# Side-chain changes in an antibody Fv against TtuA

The starting design was an antibody Fv modelled against TtuA, an HTH-type transcriptional regulator from Hyphomicrobiales.

Target sequence: MQFGIVFMELRQLSYFVAVAEELHFGRAAMRVNIAQPALSTQVQALEKGLGVQLLTRSTRKVELTRAGEVFYDRCVRMLGELDLSAEMARAAGGGCWFPRRTEPVRRIISIEN

Starting design: VH: QVQLQESGPGLVAPSQSLSITCTVSGFSLTRFSVNWVRQPPGKGLEWLGMIWASGETSYNSALKSRLSISKDNSKSQVFLKMNSLHTDDTARYYCARSRMMNLAYWGQGTTVTVSS VL: DIVLTQSPASLSASVGETVTITCRASGNIDNMLAWYQQKQGKSPQLLVYYASRLLDGVPSRFSGSGSGTQYSLKINSLQPDDFGSYYCQHVDEKSTFGGGTKLEIK

Predicted complex (target, then binder):
């Protein structure tokens, strides 16, 4: 197994959380504005990188595995912290304002990374 | 820290409209659904409806014609509106946040009395 | 729409007893069922989800079971703090609560 945390993407975490909250790939895909096959592929890539199943799938329903529940709770915290960090950065930046250089331990949130 | 707090009018006359605001903190409305549940005095819980993270809504079929749920993501607020009130609409109204669709986090609720 | 029938509507038991509350669905709900506890004057609290998974922090004397249309909440070694009302909920695009069970201590 490759060192999987090096290759995880923030959008994959968001996609997984969306599926977990909707328990339905179609609704989750609509929420994150991508095609359902692409959403499913990205969540499968996340599972492959971690080496565990996060979701079980049947023709009737989607459920989280125990590993999925653990990872979900951590993802919610991480994404929440990133959202807060972006909000705080915008408040400090005031538009055209250049950031102060202090002891930067920063989590910069970007769609492009 | 996930928190939800309901704010409503307290007393409303029959035939008027009810508006309740759920103010949330500790999470984003763009990631989680919020549900509305009411409880008449001395009675059980009744699910009213929900607003999904996407902004789509689902309603209790019996109440759908009178209910409207909306939100303002930037203000972290969810709104419940109920039209054509009856005295039977007297209840404590809760908002609750999901965790994998289950209602893991509840506000303390706000009491609404519908009386002349 | 799914209808949930809870039984019994009320129950009296002594501390140390084991009690079981049931919830019957009008159709198959595929374990999409939660249990809530509500103490007098308080908001409901989630105990069990997916029929049998216990929320972190809930005492292990609580357990959920069942499948299809028949579900149960069991409370072993009843404690004074366990009295109150209990509700089952079917969770889907539209949700439904059971009628509730009031648990009173003798």
């Amino acid at each position: 197994m490759q060192f999987g945390i090096v290759f995880m993407e923030l959008r994959q975490l968001s996609y997984f959380v969306a599926v977990a909250e909707e328990l339905h790939f179609g609704r989750a895909a609509m929420r994150v504005n991508i095609a359902q096959p692409a959403l499913s592929t990205q969540v499968q890539a996340l599972e492959k990188g971690l080496g565990v199943q996060l979701l079980t799938r049947s023709t009737r329903k989607v459920e989280l595995t125990r590993a999925g529940e653990v990872f979900y709770d951590r993802c919610v915290r991480m994404l929440g912290e990133l959202d807060l960090s972006a909000e705080m950065a915008r408040a400090a930046g005031g538009g055209c304002w250049f950031p102060r250089r202090t002891e930067p331990v920063r989590r910069i949130i970007s769609i492009e990374n | 820290q996930v928190q939800l707090q309901e704010s409503g009018p307290g007393l409303v006359a029959p035939s008027q409209s009810l508006s309740i605001t759920c103010t949330v903190s500790g999470f984003s409305l763009t990631r989680f659904s919020v549900n509305w549940v009411r409880q008449p005095p001395g009675k059980g819980l009744e699910w009213l409806g929900m607003i999904w993270a996407s902004g789509e809504t689902s309603y209790n079929s019996a109440l759908k014609s009178r209910l409207s749920i909306s939100k303002d993501n930037s203000k972290s607020q969810v709104f419940l509106k109920m039209n054509s009130l009856h005295t039977d609409d007297t209840a404590r109204y809760y908002c609750a946040r999901s965790r994998m669709m289950n209602l893991a986090y509840w506000g303390q609720g706000t009491t609404v009395t519908v009386s002349s | 729409d799914i209808v949930l029938t809870q039984s019994p509507a009320s129950l009296s038991a002594s501390v140390g007893e084991t009690v079981t509350i049931t919830c019957r669905a009008s159709g198959n709900i595929d374990n999409m069922l939660a249990w809530y506890q509500q103490k007098q004057g308080k908001s409901p609290q989630l105990l069990v989800y997916y029929a049998s998974r216990l929320l972190d922090g809930v005492p292990s004397r609580f357990s959920g079971s069942g499948s299809g249309t028949q579900y149960s909440l069991k409370i072993n070694s009843l404690q004074p703090d366990d009295f109150g009302s209990y509700y089952c909920q079917h969770v889907d695009e539209k949700s439904t609560f059971g009628g509730g069970t009031k648990l009173e201590i003798k």

All structures and binding effects were computed rather than measured. Numbering is sequential along the heavy chain (HC), light chain (LC) and target.

The Fv sat on a largely helical face. HC Phe32 lay against target Glu21 and Val76, and HC Met100 against target Leu64, Glu69 and Tyr72. Around them, salt bridges included HC Arg99 to target Asp73, LC Arg53 to target Glu69 and LC Glu93 to target Arg27. Each variant was built on and compared with the template, the best design up to that point.

## HC W52G + LC Y49E

With HC W52G + LC Y49E applied, predicted binding weakened sharply, and the variant had no reliable placement. HC Trp52 in CDR-H2 had rested on target Glu22, while framework LC Tyr49 had hydrogen-bonded to target Glu69. Glycine removed a broad surface and glutamate would face another acid, so either could have been responsible.

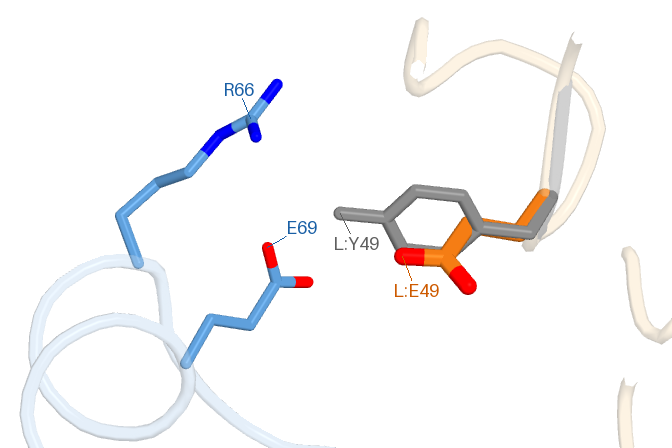
LC Y49E overlaid on the earlier pose near target Arg66 and Glu69, with the old side chain gray, the new one orange and target residues blue. The close-ups each come from a single predicted structure, whose polar contacts are dashed; the text goes by what most predictions agree on, which may be fewer bonds.

## HC R31D

Predicted binding after HC R31D was greatly reduced, with no dependable pose. In CDR-H1, Arg31 had lain against target Leu79 and formed a salt bridge with target Asp83. Aspartate probably offered too little surface to the leucine and repelled the acid.

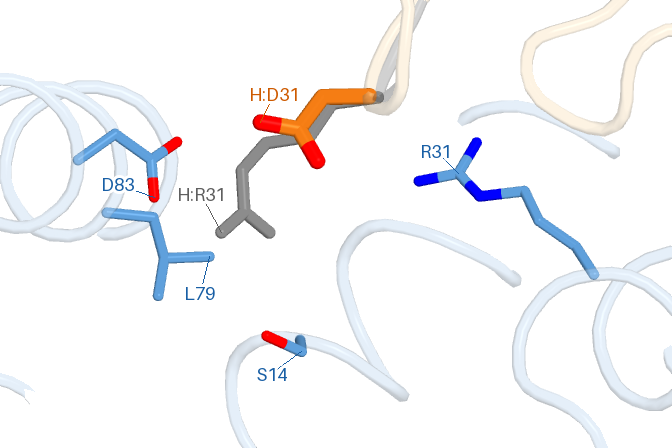
HC R31D overlaid on the earlier pose near target Ser14, Arg31, Leu79 and Asp83.

## HC S98D

In this binder, HC S98D cut predicted binding severely and left the pose uncertain. Ser98 in CDR-H3 had hydrogen-bonded to target Glu21. Replacing that small donor with a carboxylate presumably turned attraction into repulsion.

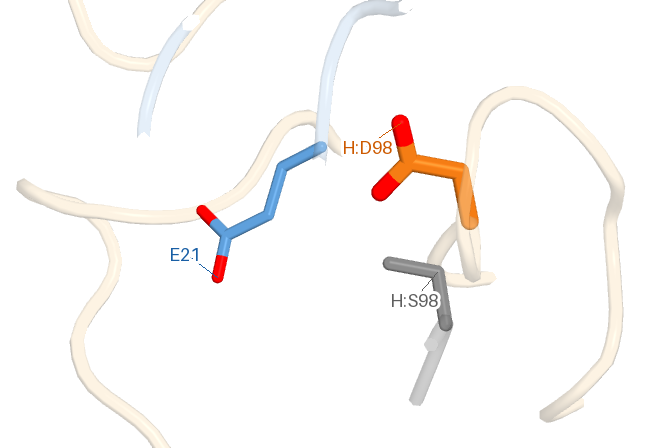
HC S98D beside target Glu21.

## HC F32V

HC F32V seemed to leave predicted affinity higher, and this variant became the template. Valine kept the ring's contacts with target Glu21 and Val76, so its smaller size may have let CDR-H1 settle differently. HC Thr30 gained a hydrogen bond to target Asp83, and HC Trp52 and Glu56 replaced HC Ala53 against target Arg31. Backbone hydrogen bonds from HC Arg31 and Met100 were lost.

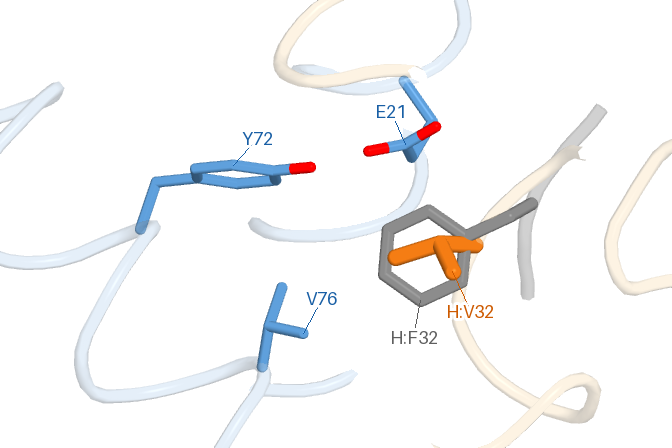
HC F32V among target Glu21, Tyr72 and Val76.

## HC R31N + LC M32E

When HC R31N + LC M32E was applied, modelled binding weakened. HC Asn31 still met target Leu79 but lost arginine's hydrogen bond to target Ser14 and salt bridge to Asp83. In CDR-L1, Met32 had covered target Leu23 and Lys61, whereas glutamate only grazed the lysine. Both shorter reach and lost hydrophobic contact may have mattered.

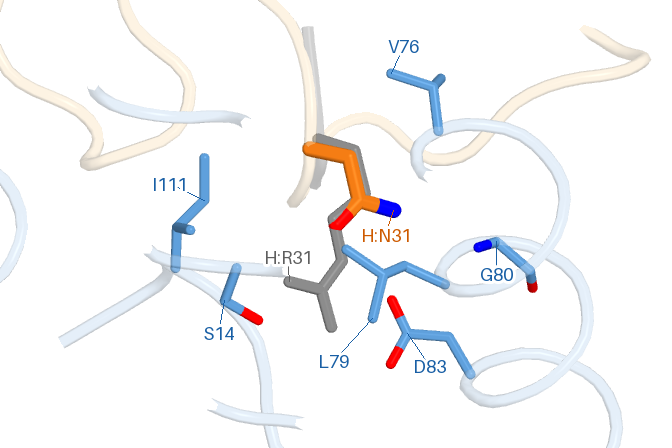
HC R31N near target Ser14, Leu79 and Asp83.

## HC W52V + HC M100F

Predicted binding after HC W52V + HC M100F improved, and both changes entered the template. Val52 gave up tryptophan's contacts with target Glu22 but stayed against target Arg31. Phe100 kept methionine's partners, target Leu64, Glu69 and Tyr72, and its ring may have filled that site better. LC Tyr50 also reached target Glu63, and LC Glu93 no longer sat close to the like-charged target Glu22. Neither change could be credited alone.

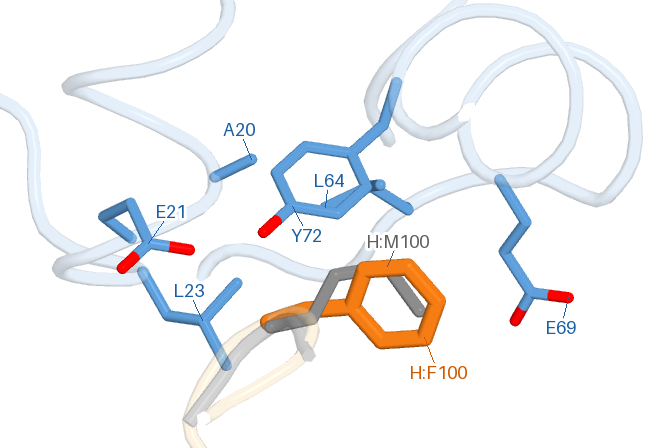
HC M100F among target Leu23, Leu64, Glu69 and Tyr72.

## HC V32R

HC V32R sharply reduced this binder's predicted binding, and no trustworthy pose emerged. Valine had fitted against target Glu21 and Val76. Arginine might have paired with the glutamate, but was probably too long and polar for the space.

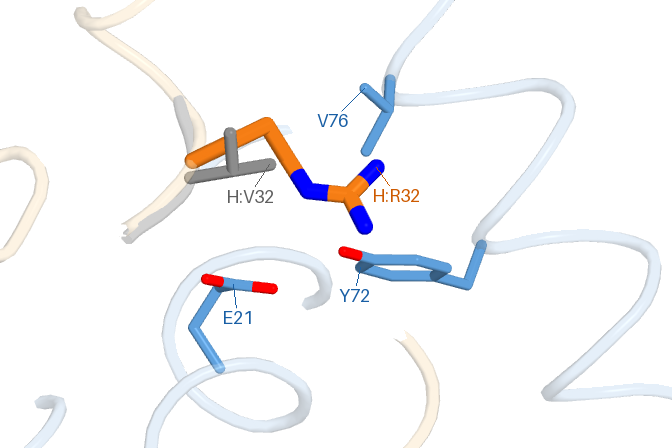
HC V32R overlaid on the earlier pose near target Glu21, Tyr72 and Val76.

## HC M101R

HC M101R appeared to leave predicted affinity about where it was, so the template kept methionine. Arginine preserved this CDR-H3 position's contacts with target Glu22 and Leu23, adding a salt bridge to the former and a hydrogen bond to the backbone of target Glu21. However, it approached the positive target Arg27 and Arg31, and HC Ser98 lost its hydrogen bond. Gains and costs plausibly cancelled.

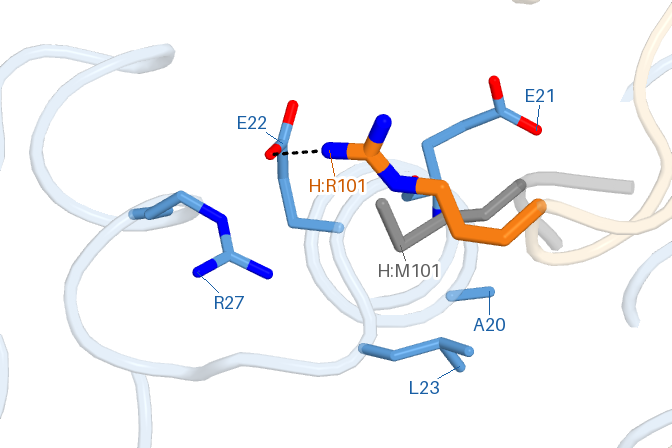
HC M101R near target Glu21, Glu22, Leu23 and Arg27.

## HC F100V

With HC F100V applied, computed binding weakened greatly and the Fv could not be placed reliably. Methionine and phenylalanine had both spanned target Leu64, Glu69 and Tyr72. Valine, though hydrophobic, was likely too short to do so.

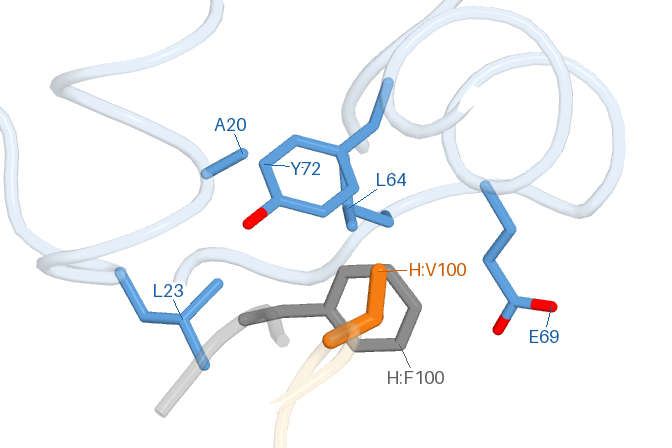
HC F100V near target Leu64, Glu69 and Tyr72.

## HC T30S + HC V52Q

Predicted binding after HC T30S + HC V52Q was reduced. Ser30 kept threonine's hydrogen bond to target Asp83. Gln52 traded valine's nonpolar contact with target Arg31 for hydrogen bonds to that residue and target Glu22, while LC Glu93 again approached that glutamate. The new bonds may not have repaid the cost of displacing water.

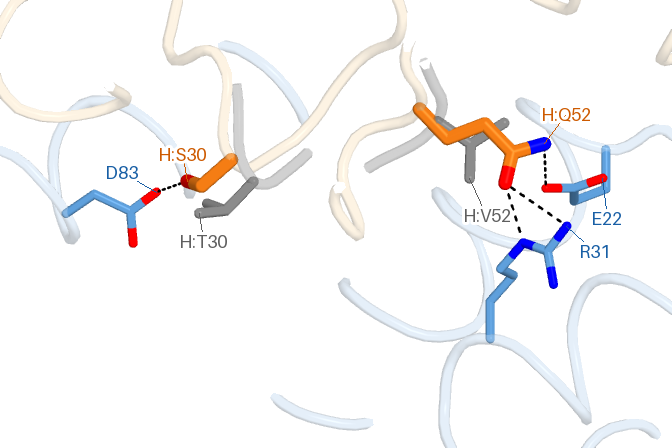
HC T30S and HC V52Q with target Glu22, Arg31 and Asp83.

## HC R31N + HC S98N

In this binder, HC R31N + HC S98N lowered predicted binding steeply and shifted the pose. Asn31 touched target Leu79 and hydrogen-bonded to Asp83, but lacked arginine's salt bridge and its link to target Ser14. Asn98 lost serine's bond to target Glu21, only brushing it and Tyr72, and LC Tyr50 left target Glu63. Position 98 may have had little room beyond serine, though the changes were not separated.

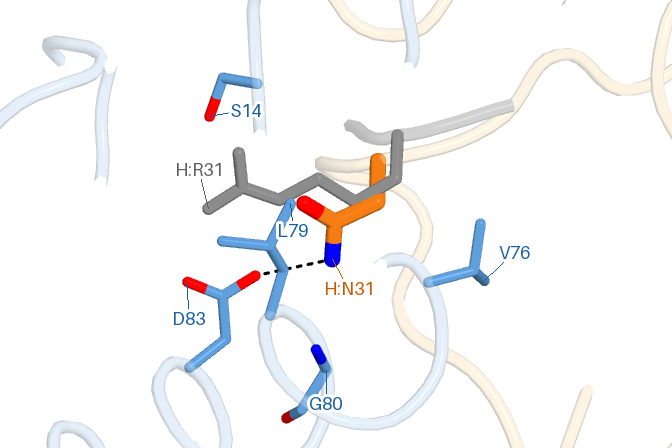
HC R31N near target Ser14, Leu79 and Asp83.

## HC R31G + HC F100I

HC R31G + HC F100I seemed to leave predicted affinity far lower, without a credible pose. Glycine removed the side chain that had linked target Ser14, Leu79 and Asp83. Isoleucine, branched near the backbone like valine, may have fitted poorly against target Leu64 and Tyr72. Either loss could have sufficed.

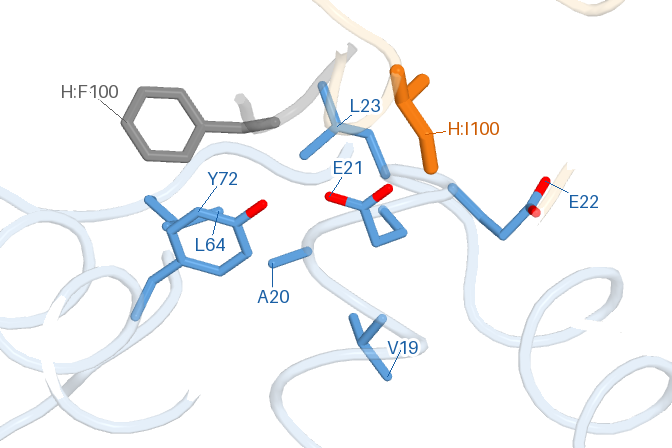
HC F100I overlaid on the earlier pose near target Leu23, Leu64 and Tyr72.

## HC T30G + HC V52F

When HC T30G + HC V52F was applied, predicted binding persisted roughly unchanged, and the template stayed. Gly30 lost the hydrogen bond to target Asp83, although HC Ser28 moved against that residue. Phe52 reached target Glu22 as well as Arg31, and LC Glu93 gained a salt bridge to that arginine. These additions may have offset the loss.

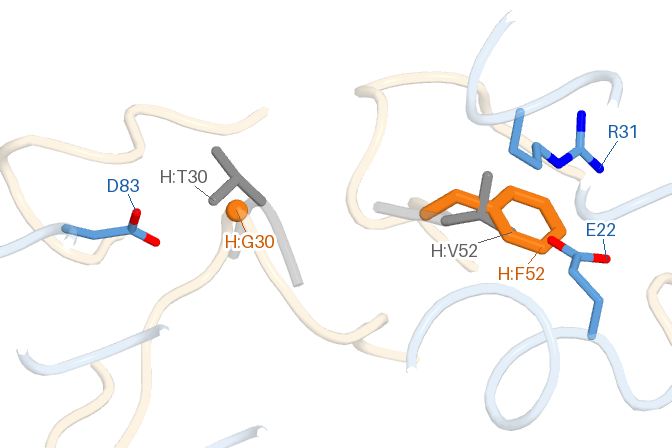
HC T30G and HC V52F with target Glu22, Arg31 and Asp83.

## HC V32F + HC V52F

Predicted binding after HC V32F + HC V52F was much reduced. The restored Phe32 still met target Glu21 and Val76, while Phe52 lay on target Glu22 and Arg27 instead of Arg31. HC Thr30, Arg31 and Ser33 lost hydrogen bonds to target Asp83, Ser14 and Glu21, respectively. Since Phe52 had been tolerated alongside Val32 and Gly30, the ring at 32, or the two rings together, probably displaced CDR-H1.

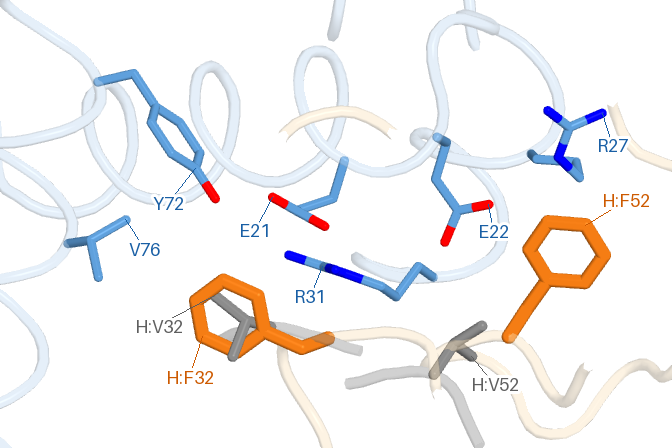
HC V32F and HC V52F near target Glu21, Glu22, Arg27 and Val76.

## LC D56W + LC E93I

LC D56W + LC E93I strongly reduced modelled binding and left the pose unresolved. Asp56 in CDR-L2 had formed a salt bridge with target Arg66, as had Glu93 in CDR-L3 with target Arg27. Hydrophobic replacements could supply neither charge, which likely explained the drop, though their shares were unknown.

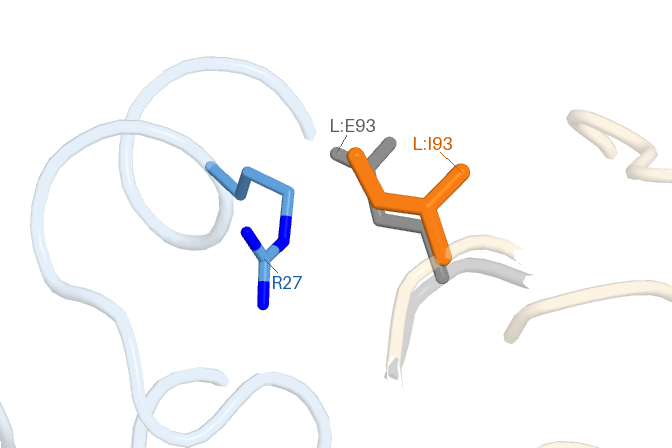
LC E93I overlaid on the earlier pose beside target Arg27.

## HC R31W + LC Y50R

HC R31W + LC Y50R appeared to leave predicted affinity higher, and both changes were kept. HC Trp31 lay against target Ser14 and Leu79 and hydrogen-bonded to Asp83, suggesting that a large donor could stand in for arginine's charge. In CDR-L2, Arg50 gave up tyrosine's contact with target Leu23 but added a salt bridge to target Glu63, which it still lay against. Either or both could have produced the gain.

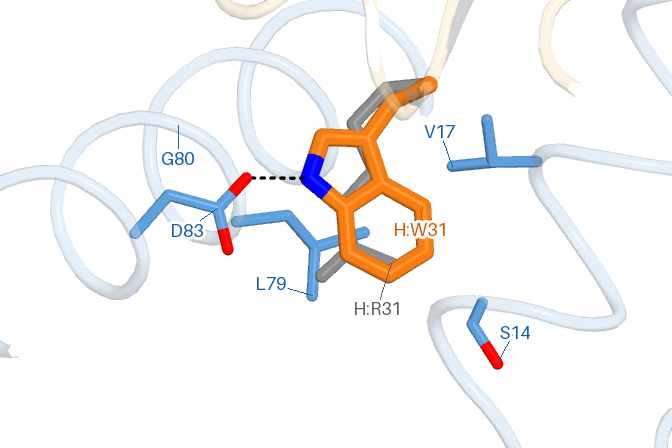
HC R31W near target Ser14, Val17, Leu79 and Asp83.

## The resulting design and the target's preferences

The best design carried HC R31W + F32V + W52V + M100F and LC Y50R. Its predicted binding was far better than that of the starting design, and its interface was modelled with confidence.

Final design: VH: QVQLQESGPGLVAPSQSLSITCTVSGFSLTWVSVNWVRQPPGKGLEWLGMIVASGETSYNSALKSRLSISKDNSKSQVFLKMNSLHTDDTARYYCARSRFMNLAYWGQGTTVTVSS VL: DIVLTQSPASLSASVGETVTITCRASGNIDNMLAWYQQKQGKSPQLLVYRASRLLDGVPSRFSGSGSGTQYSLKINSLQPDDFGSYYCQHVDEKSTFGGGTKLEIK

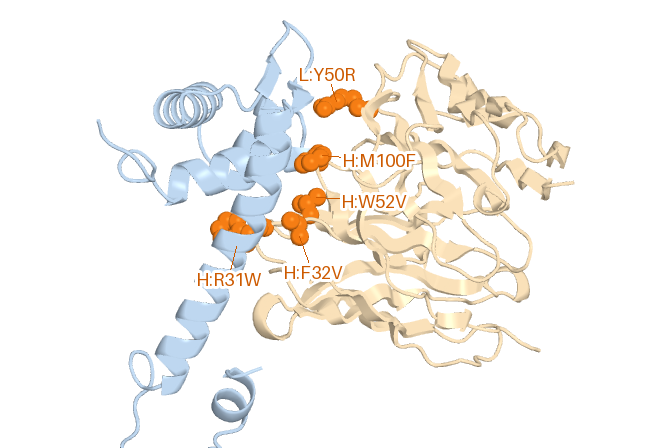
The whole final complex, with the target pale blue, the binder pale orange and side chains that differ from the start as orange spheres.

The predictions favored a long or aromatic hydrophobe at HC 100 against target Leu64 and Tyr72, and a large hydrogen-bond donor at HC 31 spanning target Ser14, Leu79 and Asp83. Beside target Glu21, they preferred compact residues: valine at HC 32 and serine at HC 98. HC 52 appeared more tolerant, with valine against target Arg31 in the best design.

Around this core, the favored design matched charges. HC Arg99, LC Arg50 and LC Arg53 faced target Asp73, Glu63 and Glu69, while LC Asp56 and Glu93 faced target Arg66 and Arg27, although none was tested alone. The predictions argued against acids facing target Glu21 or Asp83, short side chains at HC 31, valine at HC 100 and bulk at HC 32. Extra polar bonds did not guarantee a predicted gain, particularly where the target's acids and bases lay close together.